User: The target is the DUF6303 family protein from Streptomyces.

Target sequence: MTYEARMVTRFTGLWSLYIVTDSQWVSDWPAFDFARASAPNWAERMEALASLGYEPVNPEADWEWLELSEPDDYRVRLLARFPVQPLTSGAES

Starting minibinder: QRLARYLLTEEGQEPFGLENDPDFLKSVLVEYLDSIGIKPAPFTVSKDENGNFVITFKDGTTVKLDKNADLIKQYEILMDYLIFESLQ

Structure prediction before any mutation:
Amino acid sequence: MTYEARMVTRFTGLWSLYIVTDSQWVSDWPAFDFARASAPNWAERMEALASLGYEPVNPEADWEWLELSEPDDYRVRLLARFPVQPLTSGAES
Amino acid sequence: QRLARYLLTEEGQEPFGLENDPDFLKSVLVEYLDSIGIKPAPFTVSKDENGNFVITFKDGTTVKLDKNADLIKQYEILMDYLIFESLQ
């Protein structure tokens, strides 16, 4: 099954990642807190995904970035999404 | 920083009783999306019989918040979820 990882800043301004699964409950969606204001690099994102039990559907693809401009305070907010799938446990060769 | 973000944080929730009023939650979510220039996809907010918020979209799909889990974290995820759904 293909799911979507989403990378966002929390209200604190710190980066986090969650995976939208087929559960209707937000509390069931796996989440990882980077706990820092700087955006994680690609390797850090892959480590976070792996810690949640996920891997890219296409590891050669780029994350889709969304830019939001907030007119009240001139801040640019970045969000990202990326197709992921459960890790295939025990399928090493 | 935003009024919607303040109202959905722990500090903002206690004075307003947000966790018990689906109409207020909807108004806060709509105000947030408007403040960032996003016209929201149509959705409704209700409570199930156990007191959990249920967000229902036009196609009948639902997203649910568990009142017994960290509601602030779930509100943050919900607001970002609505951004992604409204931009598609």
């Amino acid at each position: 099954m293909t799911y979507e990882a989403r990378m966002v800043t929390r209200f604190t301004g710190l980066w986090s990642l969650y995976i939208v699964t087929d559960s209707q409950w937000v509390s069931d969606w796996p989440a990882f807190d980077f706990a820092r204001a700087s955006a994680p690099n690609w390797a850090e994102r892959m480590e976070a995904l792996a810690s949640l039990g996920y891997e890219p559907v296409n590891p050669e693809a780029d994350w889709e970035w969304l830019e939001l401009s907030e007119p009240d305070d001139y801040r640019v907010r970045l969000l990202a999404r990326f197709p992921v799938q459960p890790l295939t446990s025990g399928a090493e060769s | 920083q935003r009024l919607a973000r303040y109202l959905l944080t722990e500090e903002g929730q206690e004075p307003f009783g947000l966790e018990n009023d689906p109409d207020f939650l909807k108004s806060v979510l709509v105000e947030y999306l408007d403040s960032i220039g996003i016209k929201p996809a149509p959705f409704t907010v209700s409570k199930d019989e156990n007191g959990n918020f249920v967000i229902t979209f036009k196609d009948g799909t639902t997203v649910k918040l568990d009142k017994n889990a960290d509601l602030i974290k779930q509100y943050e995820i919900l607001m970002d979820y609505l951004i992604f759904e409204s931009l598609q």

Reply: Every structure and binding outcome here is a computed prediction, and nothing has been measured.

User: What happens with L65->F and M79->V in the binder?

Reply: Predicted affinity falls. Strand residue 65 still rests on target V26, but V79, in helix 4, hardly reaches target F11, which methionine packed against. The shorter side chain may leave that ring less covered. The starting design remains the incumbent.

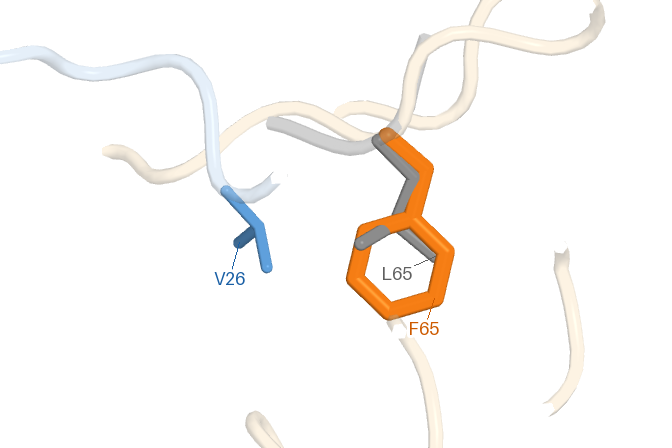
L65->F beside target V26, with the old side chain gray, the new one orange and target residues blue. In every panel, a dashed line is a polar contact in that particular model; the text follows the consensus of the predictions, so the two can differ.

User: And Q1->E with T62->I?

Reply: Predicted affinity holds level, so neither is kept. Position 1 only grazed the target and now has no lasting contact. Strand residue 62 trades its hydrogen bond to target Q24 for packing against it, suggesting that bond is dispensable.

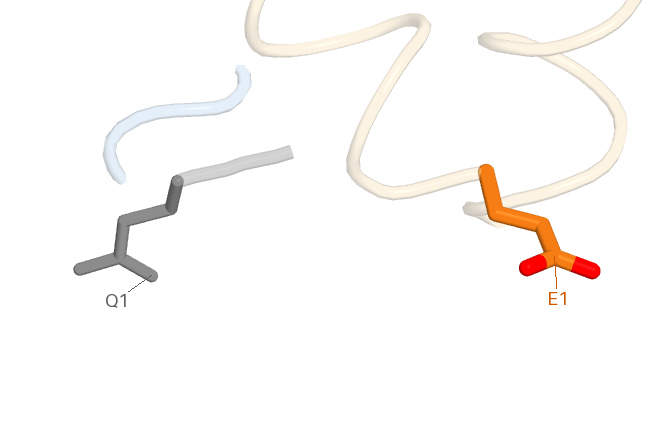
Q1->E, with the old binder overlaid on the new pose and no target residue near enough to draw.

User: What about L8->Y, S35->A and E76->I?

Reply: This is an equally good predicted binder, and the incumbent stays. Y8 leaves target F11, while position 35 remains peripheral. I76 still lies against target R10 but gives up the salt bridge and its contacts with F11. New backbone hydrogen bonds between helix 4 and target Y18 may compensate.

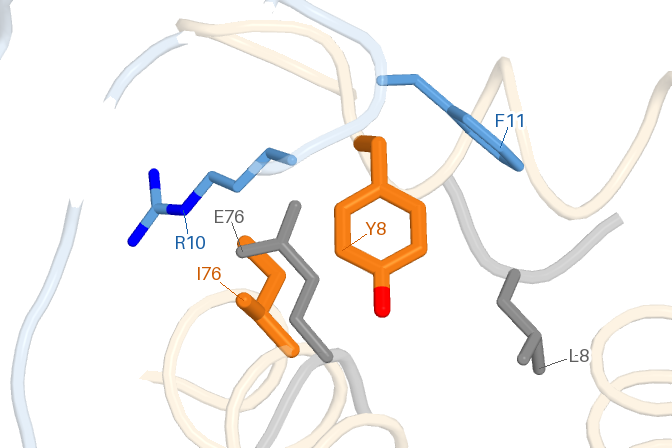
E76->I and L8->Y with target R10 and F11.

User: How does the variant with R2->V, L8->D and F84->E fare?

Reply: Predicted affinity is about unchanged, and the variant is set aside. The pose shifts, V2 lacks arginine's salt bridges to target E70 and D72, and D8 loses target F11. In helix 4, E84 covers less of the target than phenylalanine but pairs with target R81, possibly offsetting the losses.

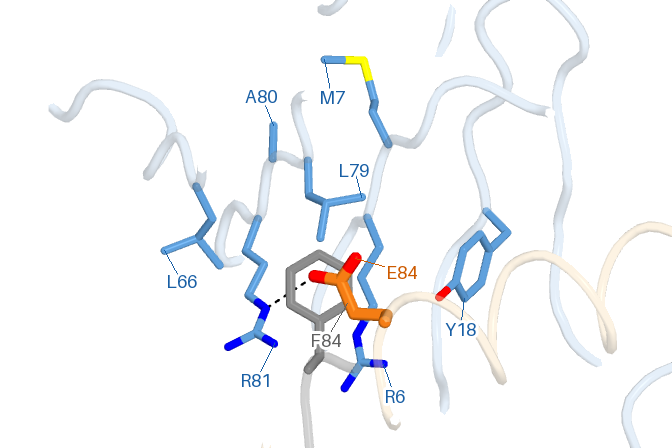
F84->E among target R6, L66, L79 and R81.

User: What do D66->H and Q74->L do?

Reply: They make a much poorer predicted binder and are dropped. Loop residue 66 slips almost clear of target W25, and helix 4 residue 74 loses target V26. Both losses affect the stretch that pairs with the binder's strand 3, which may explain the size of the fall.

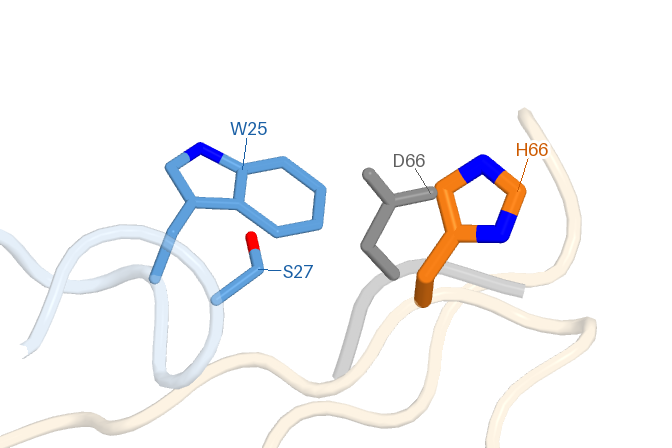
D66->H near target W25 and S27.

User: Suppose the substitutions are E14->K, M79->L and Y81->V.

Reply: Predicted affinity rises, and this becomes the incumbent. Position 14 is away from the interface, and L79 keeps methionine's contact with target F11. In helix 4, V81 retains target W29 but lets go of R6 and V20, while binder V63 gains target V26 and W29. A smaller residue may let the surfaces settle together, though no substitution is isolated.

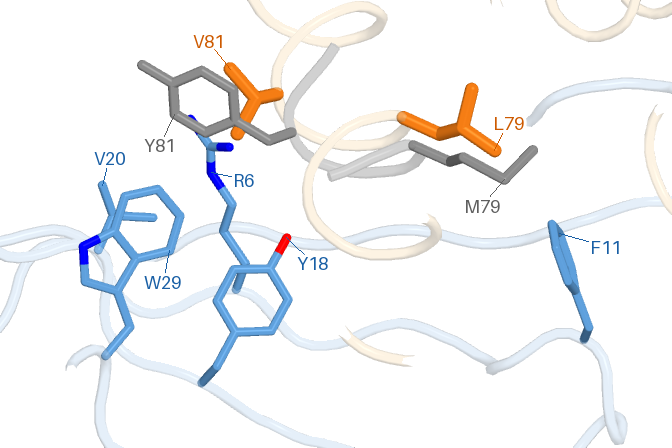
Y81->V and M79->L with target R6, F11, V20 and W29.

User: From there, what about D66->E and V81->F?

Reply: The result is a poorer predicted binder, so neither carries forward. E66 keeps target W25 and adds a hydrogen bond to S27, and F81 reaches target V20 as well as W29. However, binder V63 loses target V26 and binder D80 loses its hydrogen bond to target Y18. A ring at 81 may displace its neighbors.

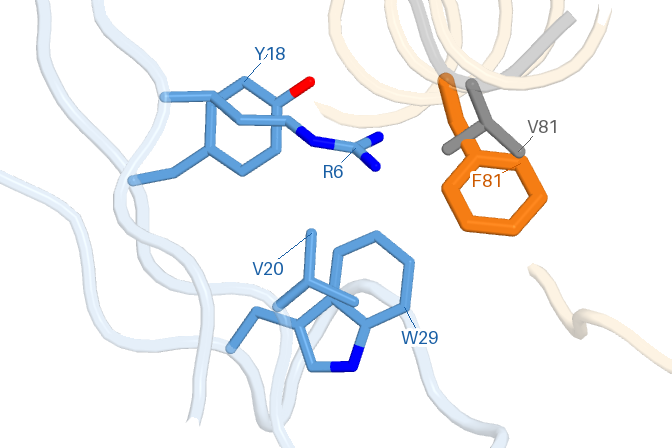
V81->F near target Y18, V20 and W29.

User: And T62->V with I83->V?

Reply: Predicted affinity stays much the same, as does the incumbent. V62 packs against target Q24 in place of hydrogen bonding, and binder K64 picks up a bond to it. V83, in helix 4, still meets target L68, so the smaller hydrophobic residue seems sufficient.

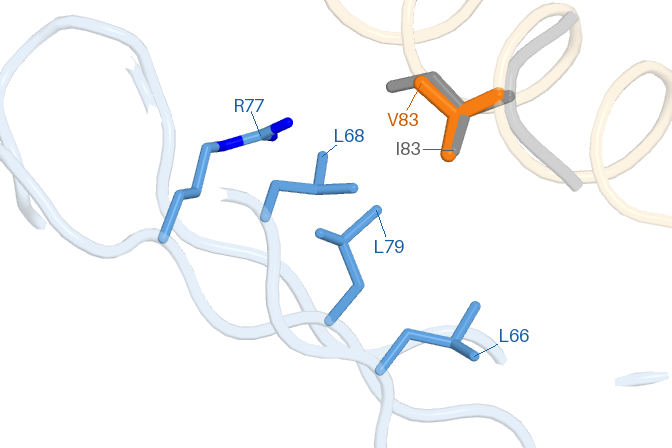
I83->V near target L66, L68 and L79.

User: What follows from Y32->R, Q74->L and V81->T?

Reply: Predicted affinity falls sharply, and all are discarded. In helix 3, R32 turns a hydrogen bond with target E70 into a salt bridge but loses F11. Polar T81 leaves target W29 to hydrogen bond with R6. L74 keeps target V26 this time, so its contacts do not explain why Q74->L again accompanies a large fall.

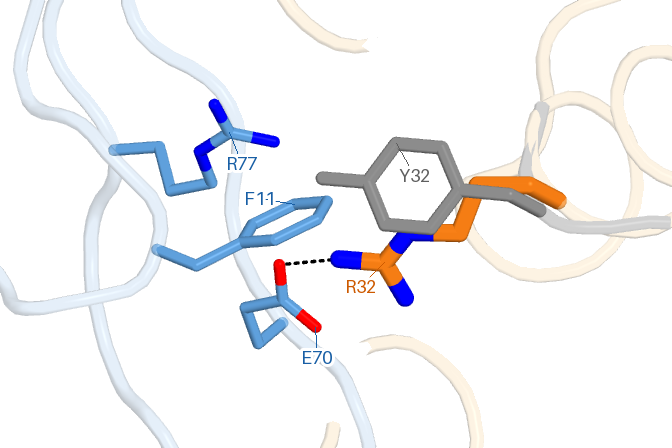
Y32->R with target F11, E70 and R77.

User: How about F84->Y and E85->K?

Reply: This is a better predicted binder and the new incumbent. Y84 keeps phenylalanine's packing on target R6, L79 and R81 and adds L66. Tyrosine plausibly suits this mix of leucines and arginines, offering a flat ring with a polar tip. Neither residue at 85 holds a contact, though the charge reversal could still contribute.

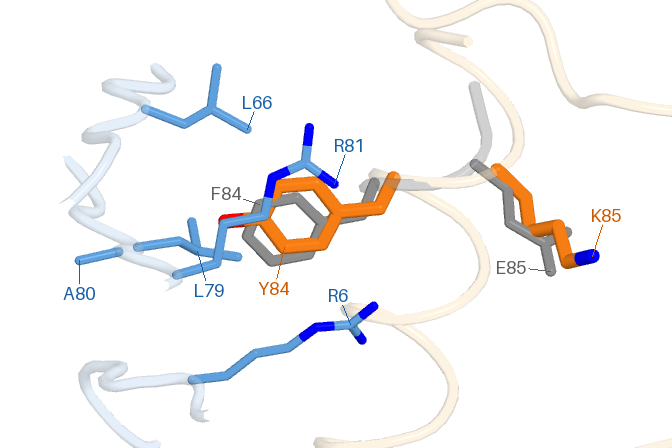
F84->Y and E85->K with target R6, L66, L79 and R81.

User: What if Y32->R is paired with A69->P?

Reply: Predicted affinity falls, leaving the incumbent in place. Loop residue P69 gains packing on target S27. R32 again pairs with target E70 but sits near the like charge of target R77, and binder R5 loses both its E70 salt bridge and target F11. The new arginine may simply displace an existing partner.

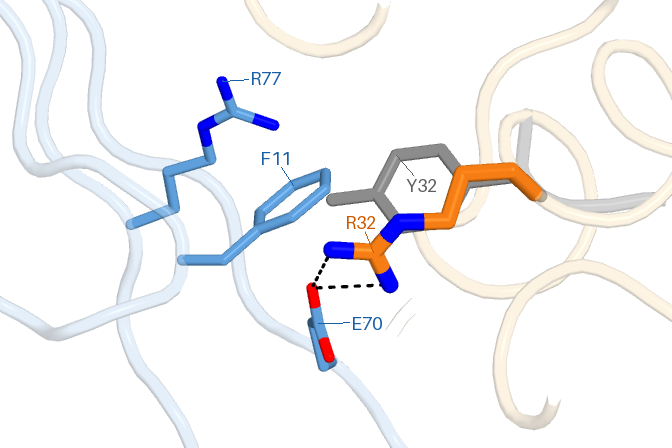
Y32->R beside target F11, E70 and R77.

User: And I36->K, K73->Y and Y84->Q?

Reply: They give a poorer predicted binder and are not kept. K36, in helix 3, swaps packing on target E70 for a hydrogen bond to the S69 backbone, while position 73 stays against target R10. Q84 hydrogen bonds to target R81 but abandons L66 and L79. The polar bonds apparently fail to repay the lost packing.

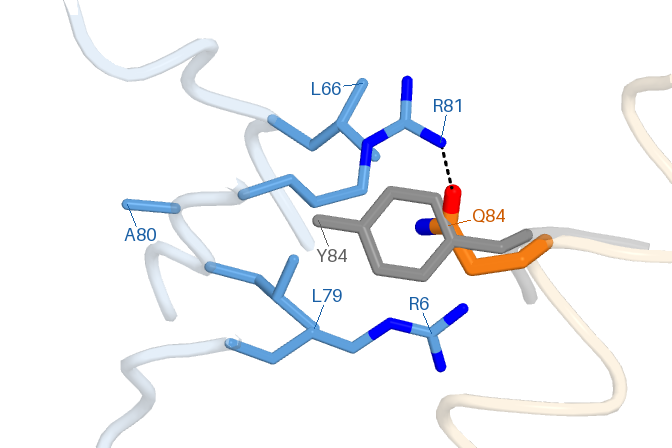
Y84->Q among target R6, L66, L79 and R81.

User: What about I36->V with K39->E?

Reply: Predicted affinity hardly moves, and the incumbent stands. V36 lies against target E70 as isoleucine did, and loop position 39 has no stable contact with either charge.

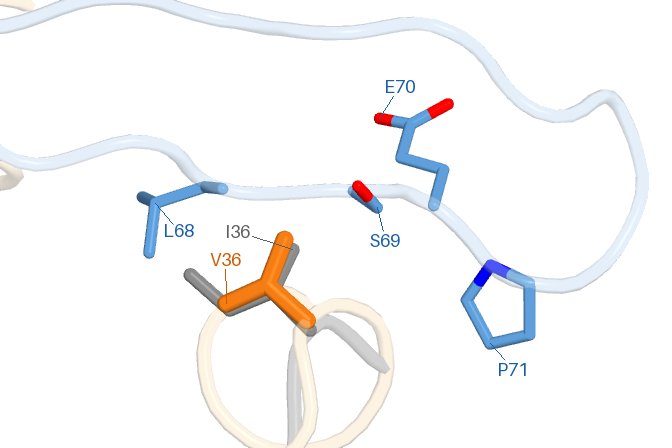
I36->V near target S69, E70 and P71.

User: How do R5->D and E76->Y turn out?

Reply: Predicted affinity falls, so both are dropped. In helix 1, D5 forfeits arginine's packing on target F11 and salt bridges to E70 and D73, acids that should repel aspartate. Y76 adds target V8 but loses the R10 salt bridge and the hydrogen bond to the F11 backbone. Binder D80 also loses its pairing with target R77, so lost charge complementarity is a plausible cause.

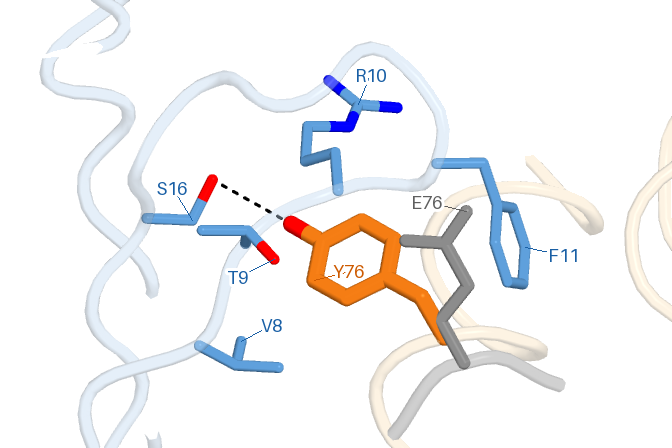
E76->Y with target V8, R10 and F11.

User: What happens with I77->F and D80->L?

Reply: This is a far poorer predicted binder, and it is set aside. Within helix 4, F77 keeps target Y18 and V26 but exchanges W29 for A31. L80 adds target V8 yet cannot form aspartate's hydrogen bond to Y18 or salt bridge to R77. Unpaired polar groups or an ill-fitting ring could each be responsible.

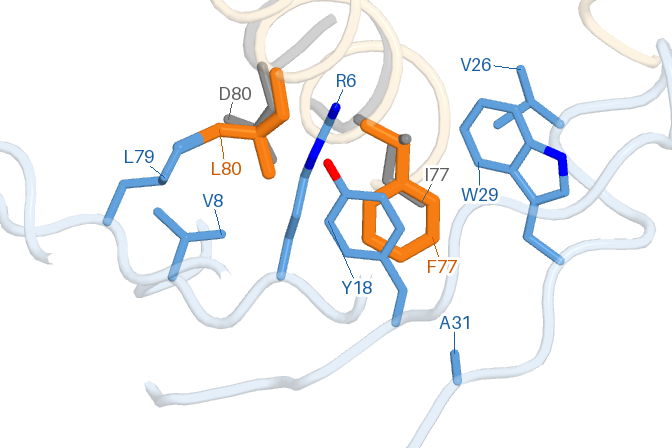
D80->L and I77->F with target V8, Y18, V26 and W29.

User: And V63->T, K64->V and E76->R?

Reply: Predicted affinity drops steeply, and the incumbent remains. Position 63 stays marginal, and V64 preserves the backbone hydrogen bonds to target Q24 and V26, though it stops packing on Q24. R76 puts a positive charge beside target R10, where glutamate made a salt bridge. Since isoleucine was tolerated at 76, repulsion may matter more than the missing bridge.

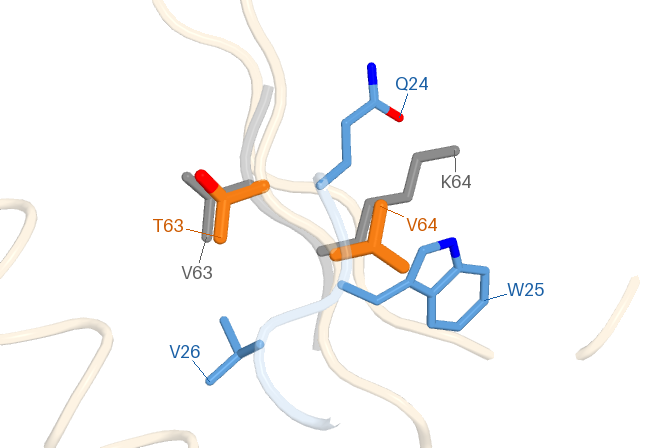
K64->V and V63->T along target Q24, W25 and V26.

User: What about L8->F, E76->P and I77->E?

Reply: The variant is a poorer predicted binder and is not adopted. F8 keeps target F11. P76 loses glutamate's hold on target R10 and F11, and proline may distort helix 4. E77 still meets target Y18, V26 and W29, but places a charge in a largely hydrophobic patch, which is probably costly.

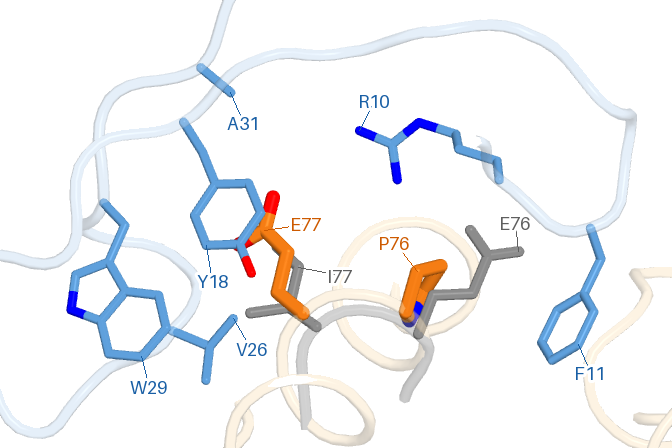
I77->E and E76->P with target R10, F11, Y18, V26 and W29.

User: Which design is best overall?

Reply: The incumbent carrying E14->K, M79->L, Y81->V, F84->Y and E85->K is a better predicted binder than the start, with a confidently modelled interface.

Its sequence is: QRLARYLLTEEGQKPFGLENDPDFLKSVLVEYLDSIGIKPAPFTVSKDENGNFVITFKDGTTVKLDKNADLIKQYEILLDVLIYKSLQ

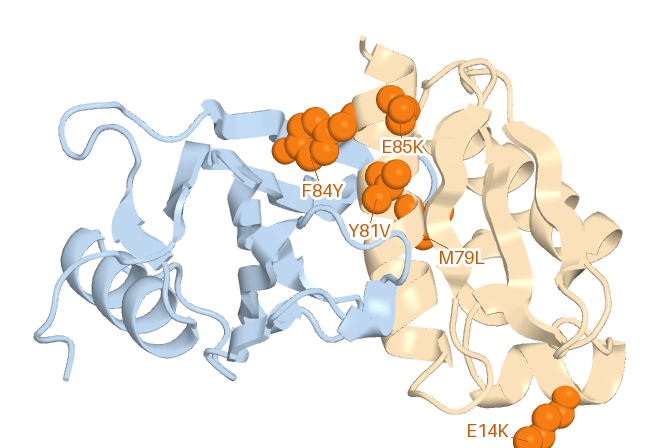
The final complex, with the target pale blue, the binder pale orange and side chains that differ from the start as orange spheres.

User: What does this target want from a binder?

Reply: The predictions favor a helix laid across the target's strands, although substitutions came in groups, so individual preferences are inferences. In helix 4, they favor I77 against target Y18, V26 and W29, a small hydrophobic V81 on W29, L79 on F11, and Y84 across R6, L66, L79 and R81. Binder D80 supplies an acid for target R77 and Y18. Binder E76 suits target R10, though it appears replaceable.

Alongside, the models favor backbone pairing from binder K64 to target Q24 and V26, with binder D66 on target W25 and binder Q74 on target V26. Binder R5 and Y32 serve target E70, helped by a branched hydrophobic residue at 36.

Binder positions 1, 2, 8, 39 and 62 look tolerant. The predictions argue against acids at 5 or 77, arginine at 32 or 76, proline at 76, leucine at 74 or 80, a ring or polar side chain at 81, and glutamine at 84.